Scientist: The target is an ASCH domain-containing protein from Lactobacillaceae.

Target sequence: MTNEEFFQAAKDSGVVPADAKLQSSFQFGVEADELAALVLKGKKTATASALELYQIDNYPLPEEGAFDIVLNSADEPVCVIQNDGVVIETYNNVSRFHAAAEGEGDLSLAYWRRVHEAFFTEEFEKANLTFDPDQTPIVLESFHMVYPGFDLN

Starting minibinder: QKYFKITLSPESEEILNKELSDSDKKEFKKFLKRLERLAKEVFEDLEDGEFTPKTLFKAAQLINQFRFAYRFLRQFAEGASDGSFEMSMKLVEQ

Backbone model:
Amino acid sequence: MTNEEFFQAAKDSGVVPADAKLQSSFQFGVEADELAALVLKGKKTATASALELYQIDNYPLPEEGAFDIVLNSADEPVCVIQNDGVVIETYNNVSRFHAAAEGEGDLSLAYWRRVHEAFFTEEFEKANLTFDPDQTPIVLESFHMVYPGFDLN
Amino acid sequence: QKYFKITLSPESEEILNKELSDSDKKEFKKFLKRLERLAKEVFEDLEDGEFTPKTLFKAAQLINQFRFAYRFLRQFAEGASDGSFEMSMKLVEQ
């Protein structure tokens, strides 16, 4: 099923407005299958990305209220999410609640920082950028799933 | 008109106000508001007799997310008994 067909199915089911536009489709950065499964279970309601990587790729920032498709590791659509808010913070100012809402590990800020420092360090190296936890701005999104990829009526 | 309200015991309110930054409190409260809306949706489906996979899916999400919010706040309850730390969801009718 294509992203367009999947999003149209979400509209046809009534959980996404008929006139809604798809903002993007994406895989979570690491362990795409595992993180998509956490979204399906309602355990993952937030994500974090690097502002500077948006800027390099000329991607518009995500918008509150917008709809996105979460893809699995095979680039197949898993679910549709709706954005509930966007906040930009430096990495070290990411809140304990945000870390817990990402749904990973023991939900602690310490776990989140260990995993995300490794992830952002690698991504910034690939982009010839320096990751600085005190200075690097992080795009923090909250969201909820609206369509699990099957008929809910 | 019916709606759901998540309530905290006085001890739980104290934890929220004392242990969490303003940012954490704002995010937590916003999350609770979304849970209240989801609970309303589940309740309305059940009242209409809609025992569909959609209703079950929403109910599972509600349970998982409520437990998440409970565990998040409870981590700050140092040595408190479970009886004094309470978070519950109540149906309210106007």

Colleague: Every structure and outcome here comes from computation, not measurement.

Scientist: What does Q to Y at binder position 65 do?

Colleague: Q65, on helix 3, grazes target G42 and T45. The swap is predicted to impair binding. The variant cannot be placed reliably, perhaps because the ring needs more room than this site offers. We keep Q65.

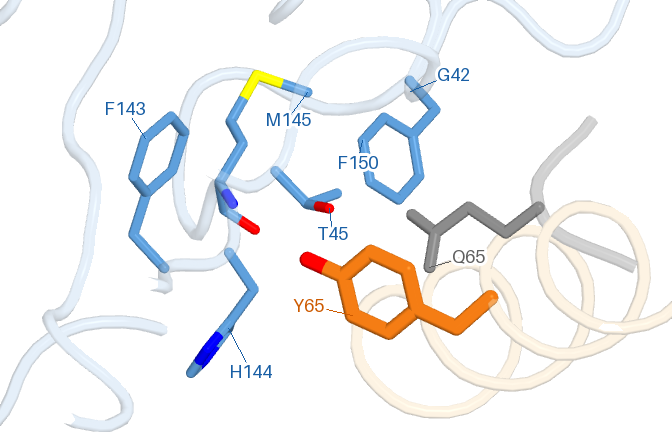
Q to Y at position 65 near target G42 and T45, with the old side chain gray, the new one orange and target residues blue. Throughout, dashed lines are the polar contacts of just the one model drawn; the discussion ignores those that don't recur across predictions.

Scientist: And T to E at position 52?

Colleague: This loop threonine only brushes target L152. Computed binding is about unchanged. The glutamate finds no steady partner, and the binder shifts, gaining contacts along helix 3 and losing some along helix 2, which may balance out. The starting design remains the baseline.

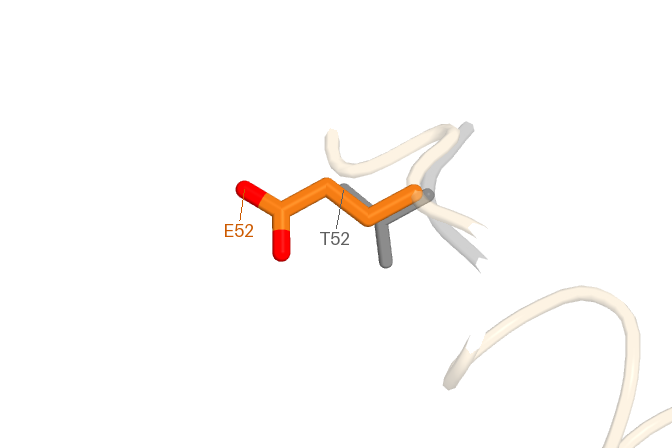
T to E at position 52, with the old binder overlaid on the new pose and no target residue close enough to draw.

Scientist: What about D to E at position 24?

Colleague: On helix 2, D24 hydrogen-bonds to target S95 and the backbone of R96 and F97, and forms a salt bridge with R96. Computed binding goes up sharply. Glutamate keeps the bridge and the R96 backbone bond, and rests against S95 and R96. Its extra methylene probably adds packing while preserving the charge. This becomes the baseline.

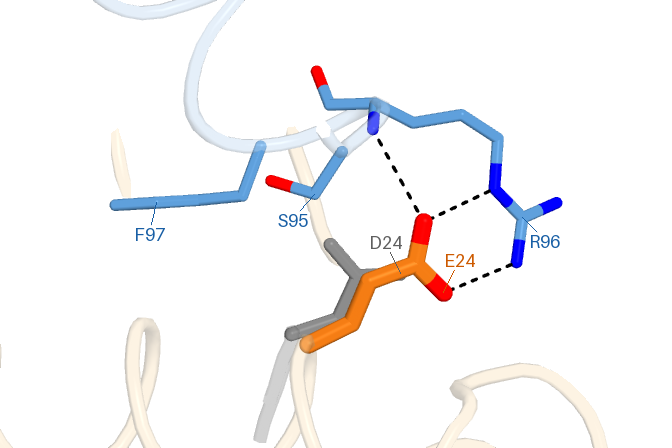
D to E at position 24, beside target S95, R96 and F97.

Scientist: Suppose we pair E to D at position 27 with K to R at position 54?

Colleague: Binder E27 hydrogen-bonds to target S95, while K54 lies against target V15 and shares a backbone hydrogen bond with L152. The pair is predicted to be damaging, so neither stays. The aspartate touches target F97 but seems too short to bond to S95. The arginine only skims V15, and the L152 bond disappears. Either loss could matter.

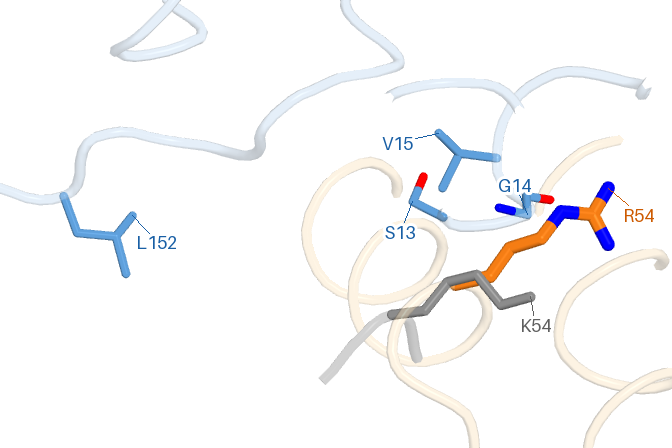
K to R at position 54, near target V15 and L152.

Scientist: How about L to F at position 20, E to Y at 24, F to V at 28 and F to Y at 68?

Colleague: Binder L20 brushes target R96, which E24 holds. Binder F28 and F68 meet target F97, with F68 also covering A100 and A101. Computed binding drops steeply, and the baseline stands. No dependable pose emerges, so lost charge and disturbed nonpolar packing are only possible causes.

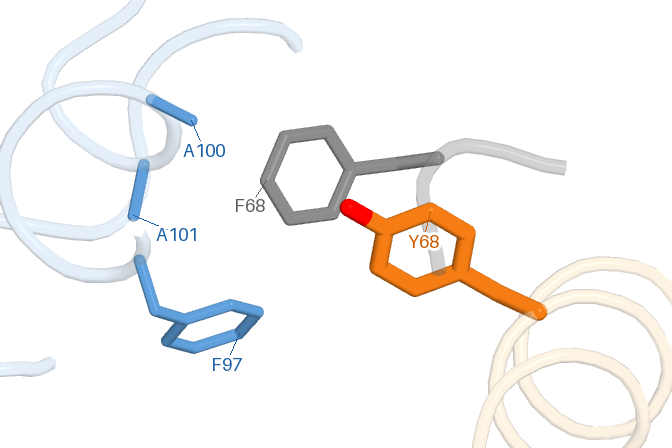
F to Y at position 68, overlaid on the earlier pose beside target F97, A100 and A101.

Scientist: What happens with F to Q at position 31 and K to S at position 54?

Colleague: The phenylalanine sits against target F97, and the lysine contacts target V15 and L152. This variant is predicted to impair binding severely and is dropped. Its placement is uncertain, but smaller polar side chains would plausibly cover both nonpolar patches poorly.

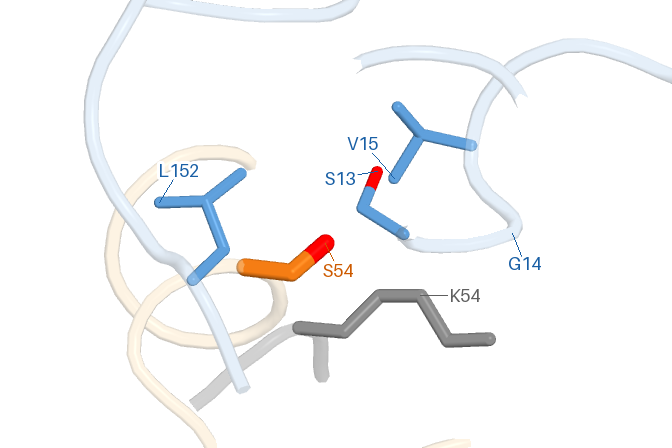
K to S at position 54, with target V15 and L152.

Scientist: And F to Y at position 72 alone?

Colleague: Binder F72 rests against target R96, F97 and A100. Computed binding goes down. Tyrosine keeps those contacts and adds a hydrogen bond to the F97 backbone, but binder E24 loses its packing on target S95 and its bond to the R96 backbone. Accommodating the hydroxyl may cost more than the new bond returns, so F72 stays.

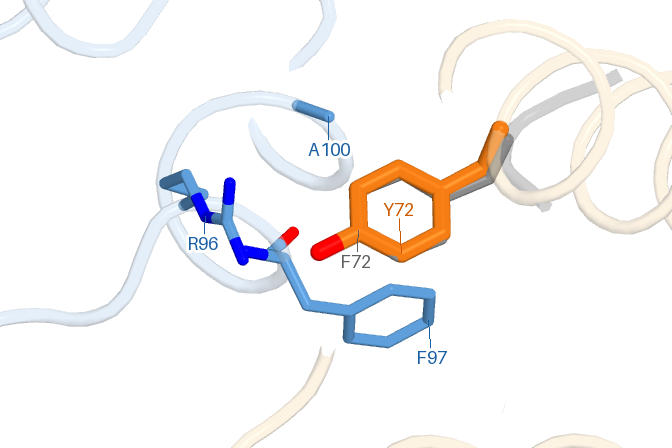
F to Y at position 72, against target R96, F97 and A100.

Scientist: Take F to L at positions 28 and 31, plus F to W at positions 68 and 76.

Colleague: The first three rings gather around target F97, and the fourth meets target R96. The combination is predicted to be very damaging. Both leucines still reach F97, and binder W76 touches R96, but W68 moves to target K43, G103 and L107 as the pose shifts. Shape probably matters here as well as hydrophobicity, though no single swap can be blamed. None is kept.

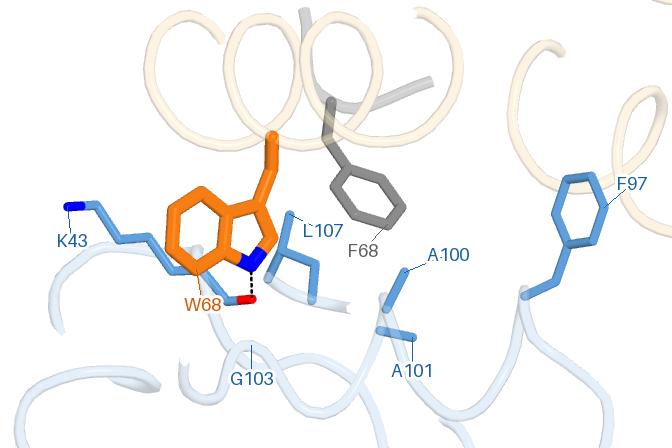
F to W at position 68, with target K43, F97, G103 and L107.

Scientist: What of E to L at position 27 with R to K at position 34?

Colleague: Binder E27 bonds to target S95, while R34 lies against target D84 and H144 and forms a salt bridge with D84. Computed binding falls a long way, leaving the baseline in place. The pose shifts, and lysine keeps the bridge without the packing. Leucine's side chain cannot hydrogen-bond to S95, which likely contributes.

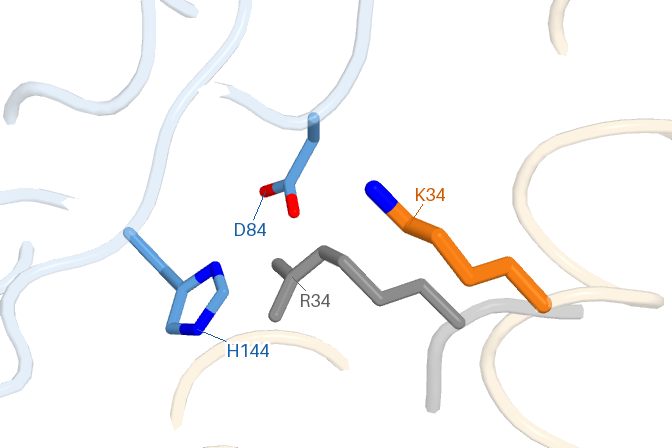
R to K at position 34, near target D84 and H144.

Scientist: And R to H at position 34 with Q to S at position 65?

Colleague: The arginine has those same contacts, and the glutamine lightly touches target G42, T45 and H144. These swaps are predicted to impair binding and are set aside. Histidine scarcely reaches target D84, and serine has no steady partner, so both may be too short.

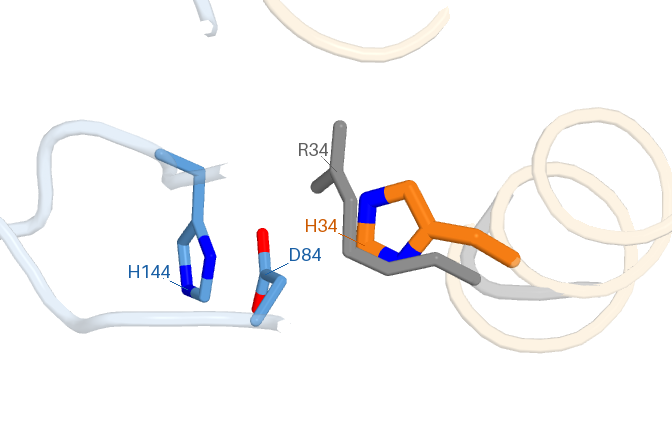
R to H at position 34, near target D84 and H144.

Scientist: What comes of E to D at position 19 and Q to R at position 61?

Colleague: Binder E19, on helix 1, bonds through its backbone to target R96, and Q61 grazes target M145. The pair is predicted to improve binding and joins the baseline. Aspartate keeps the backbone bond, while arginine lies against target H144 and hydrogen-bonds to it. That contact may outweigh losses that include binder R34's bridge to target D84, although neither swap is tested alone.

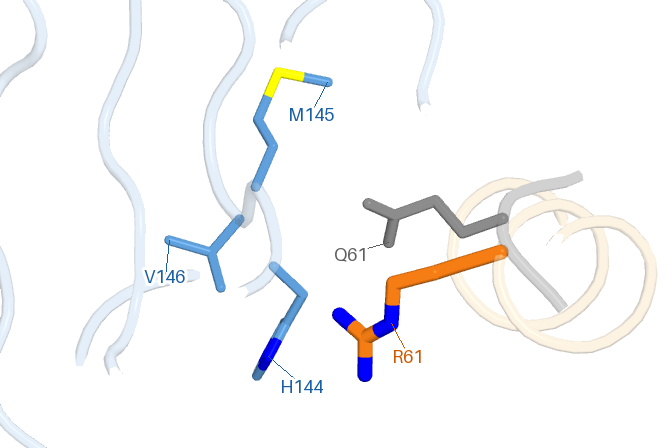
Q to R at position 61, beside target H144, M145 and V146.

Scientist: Consider E to F at position 24, F to W at 31, and F to L at 57 and 72.

Colleague: The residues at 24, 31 and 72 engage the target patch around R96 and F97, while binder F57 covers target M145, V146 and L152. Computed binding goes down heavily, so the baseline holds. There is no trustworthy pose to inspect, but disturbing both patches together could explain it.

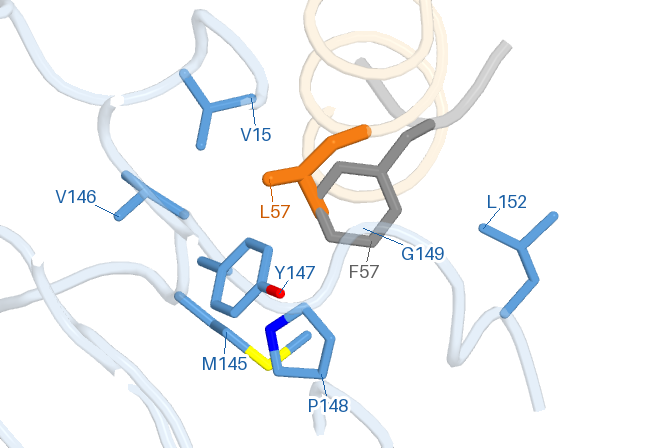
F to L at position 57, near target M145, V146 and L152.

Scientist: How about L to I at position 35, P to Q at 53, F to M at 57 and F to V at 76?

Colleague: Binder L35 has no steady contact, and P53 brushes target N153. Binder F57 covers the target's M145 patch, and F76 meets target R96. The set is predicted to be advantageous and becomes the baseline. Glutamine rests on target V15 and bonds to the P148 backbone, while methionine spreads across target M145, V146, G149 and F150. Binder I35 and V76 make no steady contact, and E24 loses its salt bridge. A new hydrogen-bond donor and a flexible nonpolar chain may suit this target loop, but the credit belongs to the set.

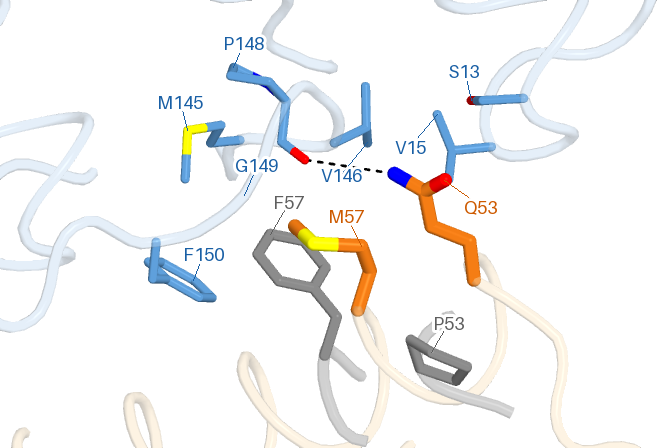
F to M at position 57 and P to Q at position 53, with target V15, M145, P148 and F150.

Scientist: What does E to W at position 24 do?

Colleague: The glutamate touches target S95 and bonds to the R96 backbone. The swap is predicted to be highly damaging, and E24 stays. The binder has no reliable placement, probably because a bulky indole cannot replace a carboxylate as a hydrogen-bond acceptor.

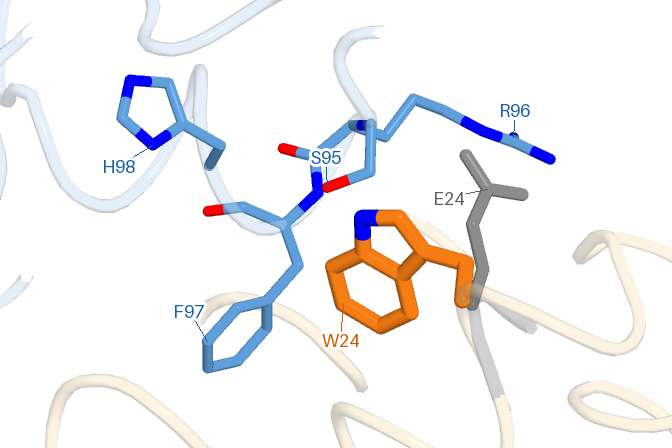
E to W at position 24, overlaid on the earlier pose near target S95, R96 and F97.

Scientist: And G to I at position 83?

Colleague: This loop glycine has no steady target contact. The swap is predicted to be tolerated, with no clear gain, and is not kept. Isoleucine finds no partner either. Binder E24 regains its bridge to target R96, suggesting that the bridge alone decides little.

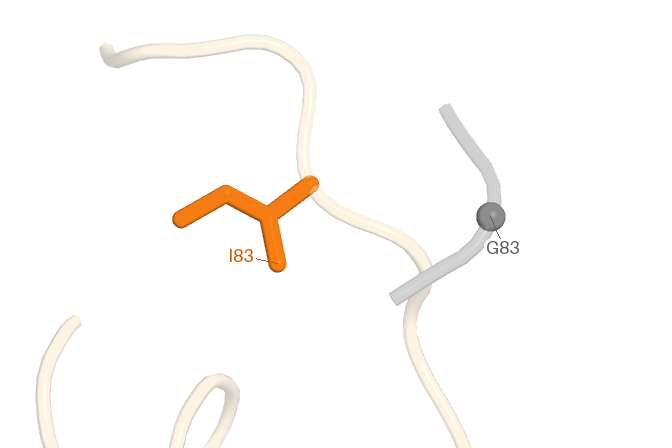
G to I at position 83, with the old binder overlaid on the new pose and no target residue near enough to show.

Scientist: What about F to L at position 31 with L to I at position 56?

Colleague: Binder F31 meets target F97, while L56 makes no steady contact. Computed binding goes down, and both swaps are discarded. The new leucine still touches F97, the isoleucine has no partner, and binder N64 loses its hold on target G42. A ring may fit F97 better, though position 56 could contribute.

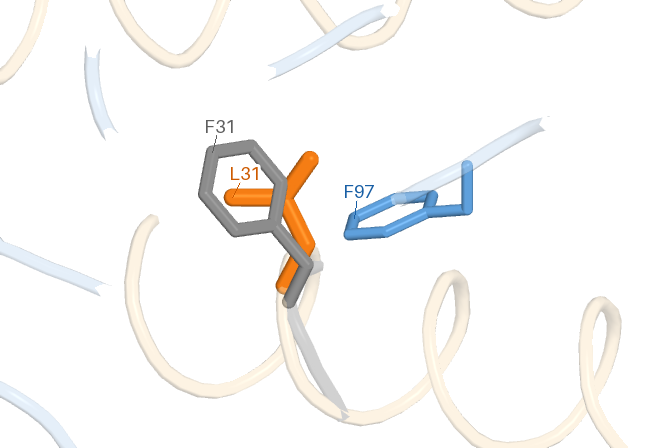
F to L at position 31, beside target F97.

Scientist: Which design comes out best overall?

Colleague: The current baseline, which has a confidently modelled interface and far better predicted binding than the start. Its new residues are D19, E24, I35, Q53, M57, R61 and V76.

Its sequence: QKYFKITLSPESEEILNKDLSDSEKKEFKKFLKRIERLAKEVFEDLEDGEFTQKTLMKAARLINQFRFAYRFLRQVAEGASDGSFEMSMKLVEQ

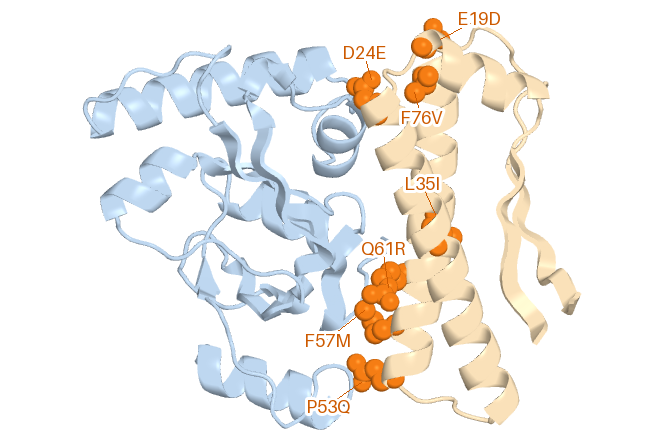
The final complex, with the target pale blue, the binder pale orange and side chains that differ from the start as orange spheres.

Scientist: So what does this target want from a binder?

Colleague: The predictions favor phenylalanines at binder positions 28, 31, 68 and 72 around target F97, with glutamates at 24 and 27 bonding to the target's R96 backbone and S95. Glutamate at 24 has the clearest support. Along helix 3, they favor Q53 bonding to target P148, M57 covering target M145 and F150, and R61 against target H144, though these come from combined swaps.

They disfavor aromatics at 24 and tyrosine at 65 or 72. With less certainty, they also argue against resizing the rings around target F97 or shortening the binder's side chains at 27 and 34.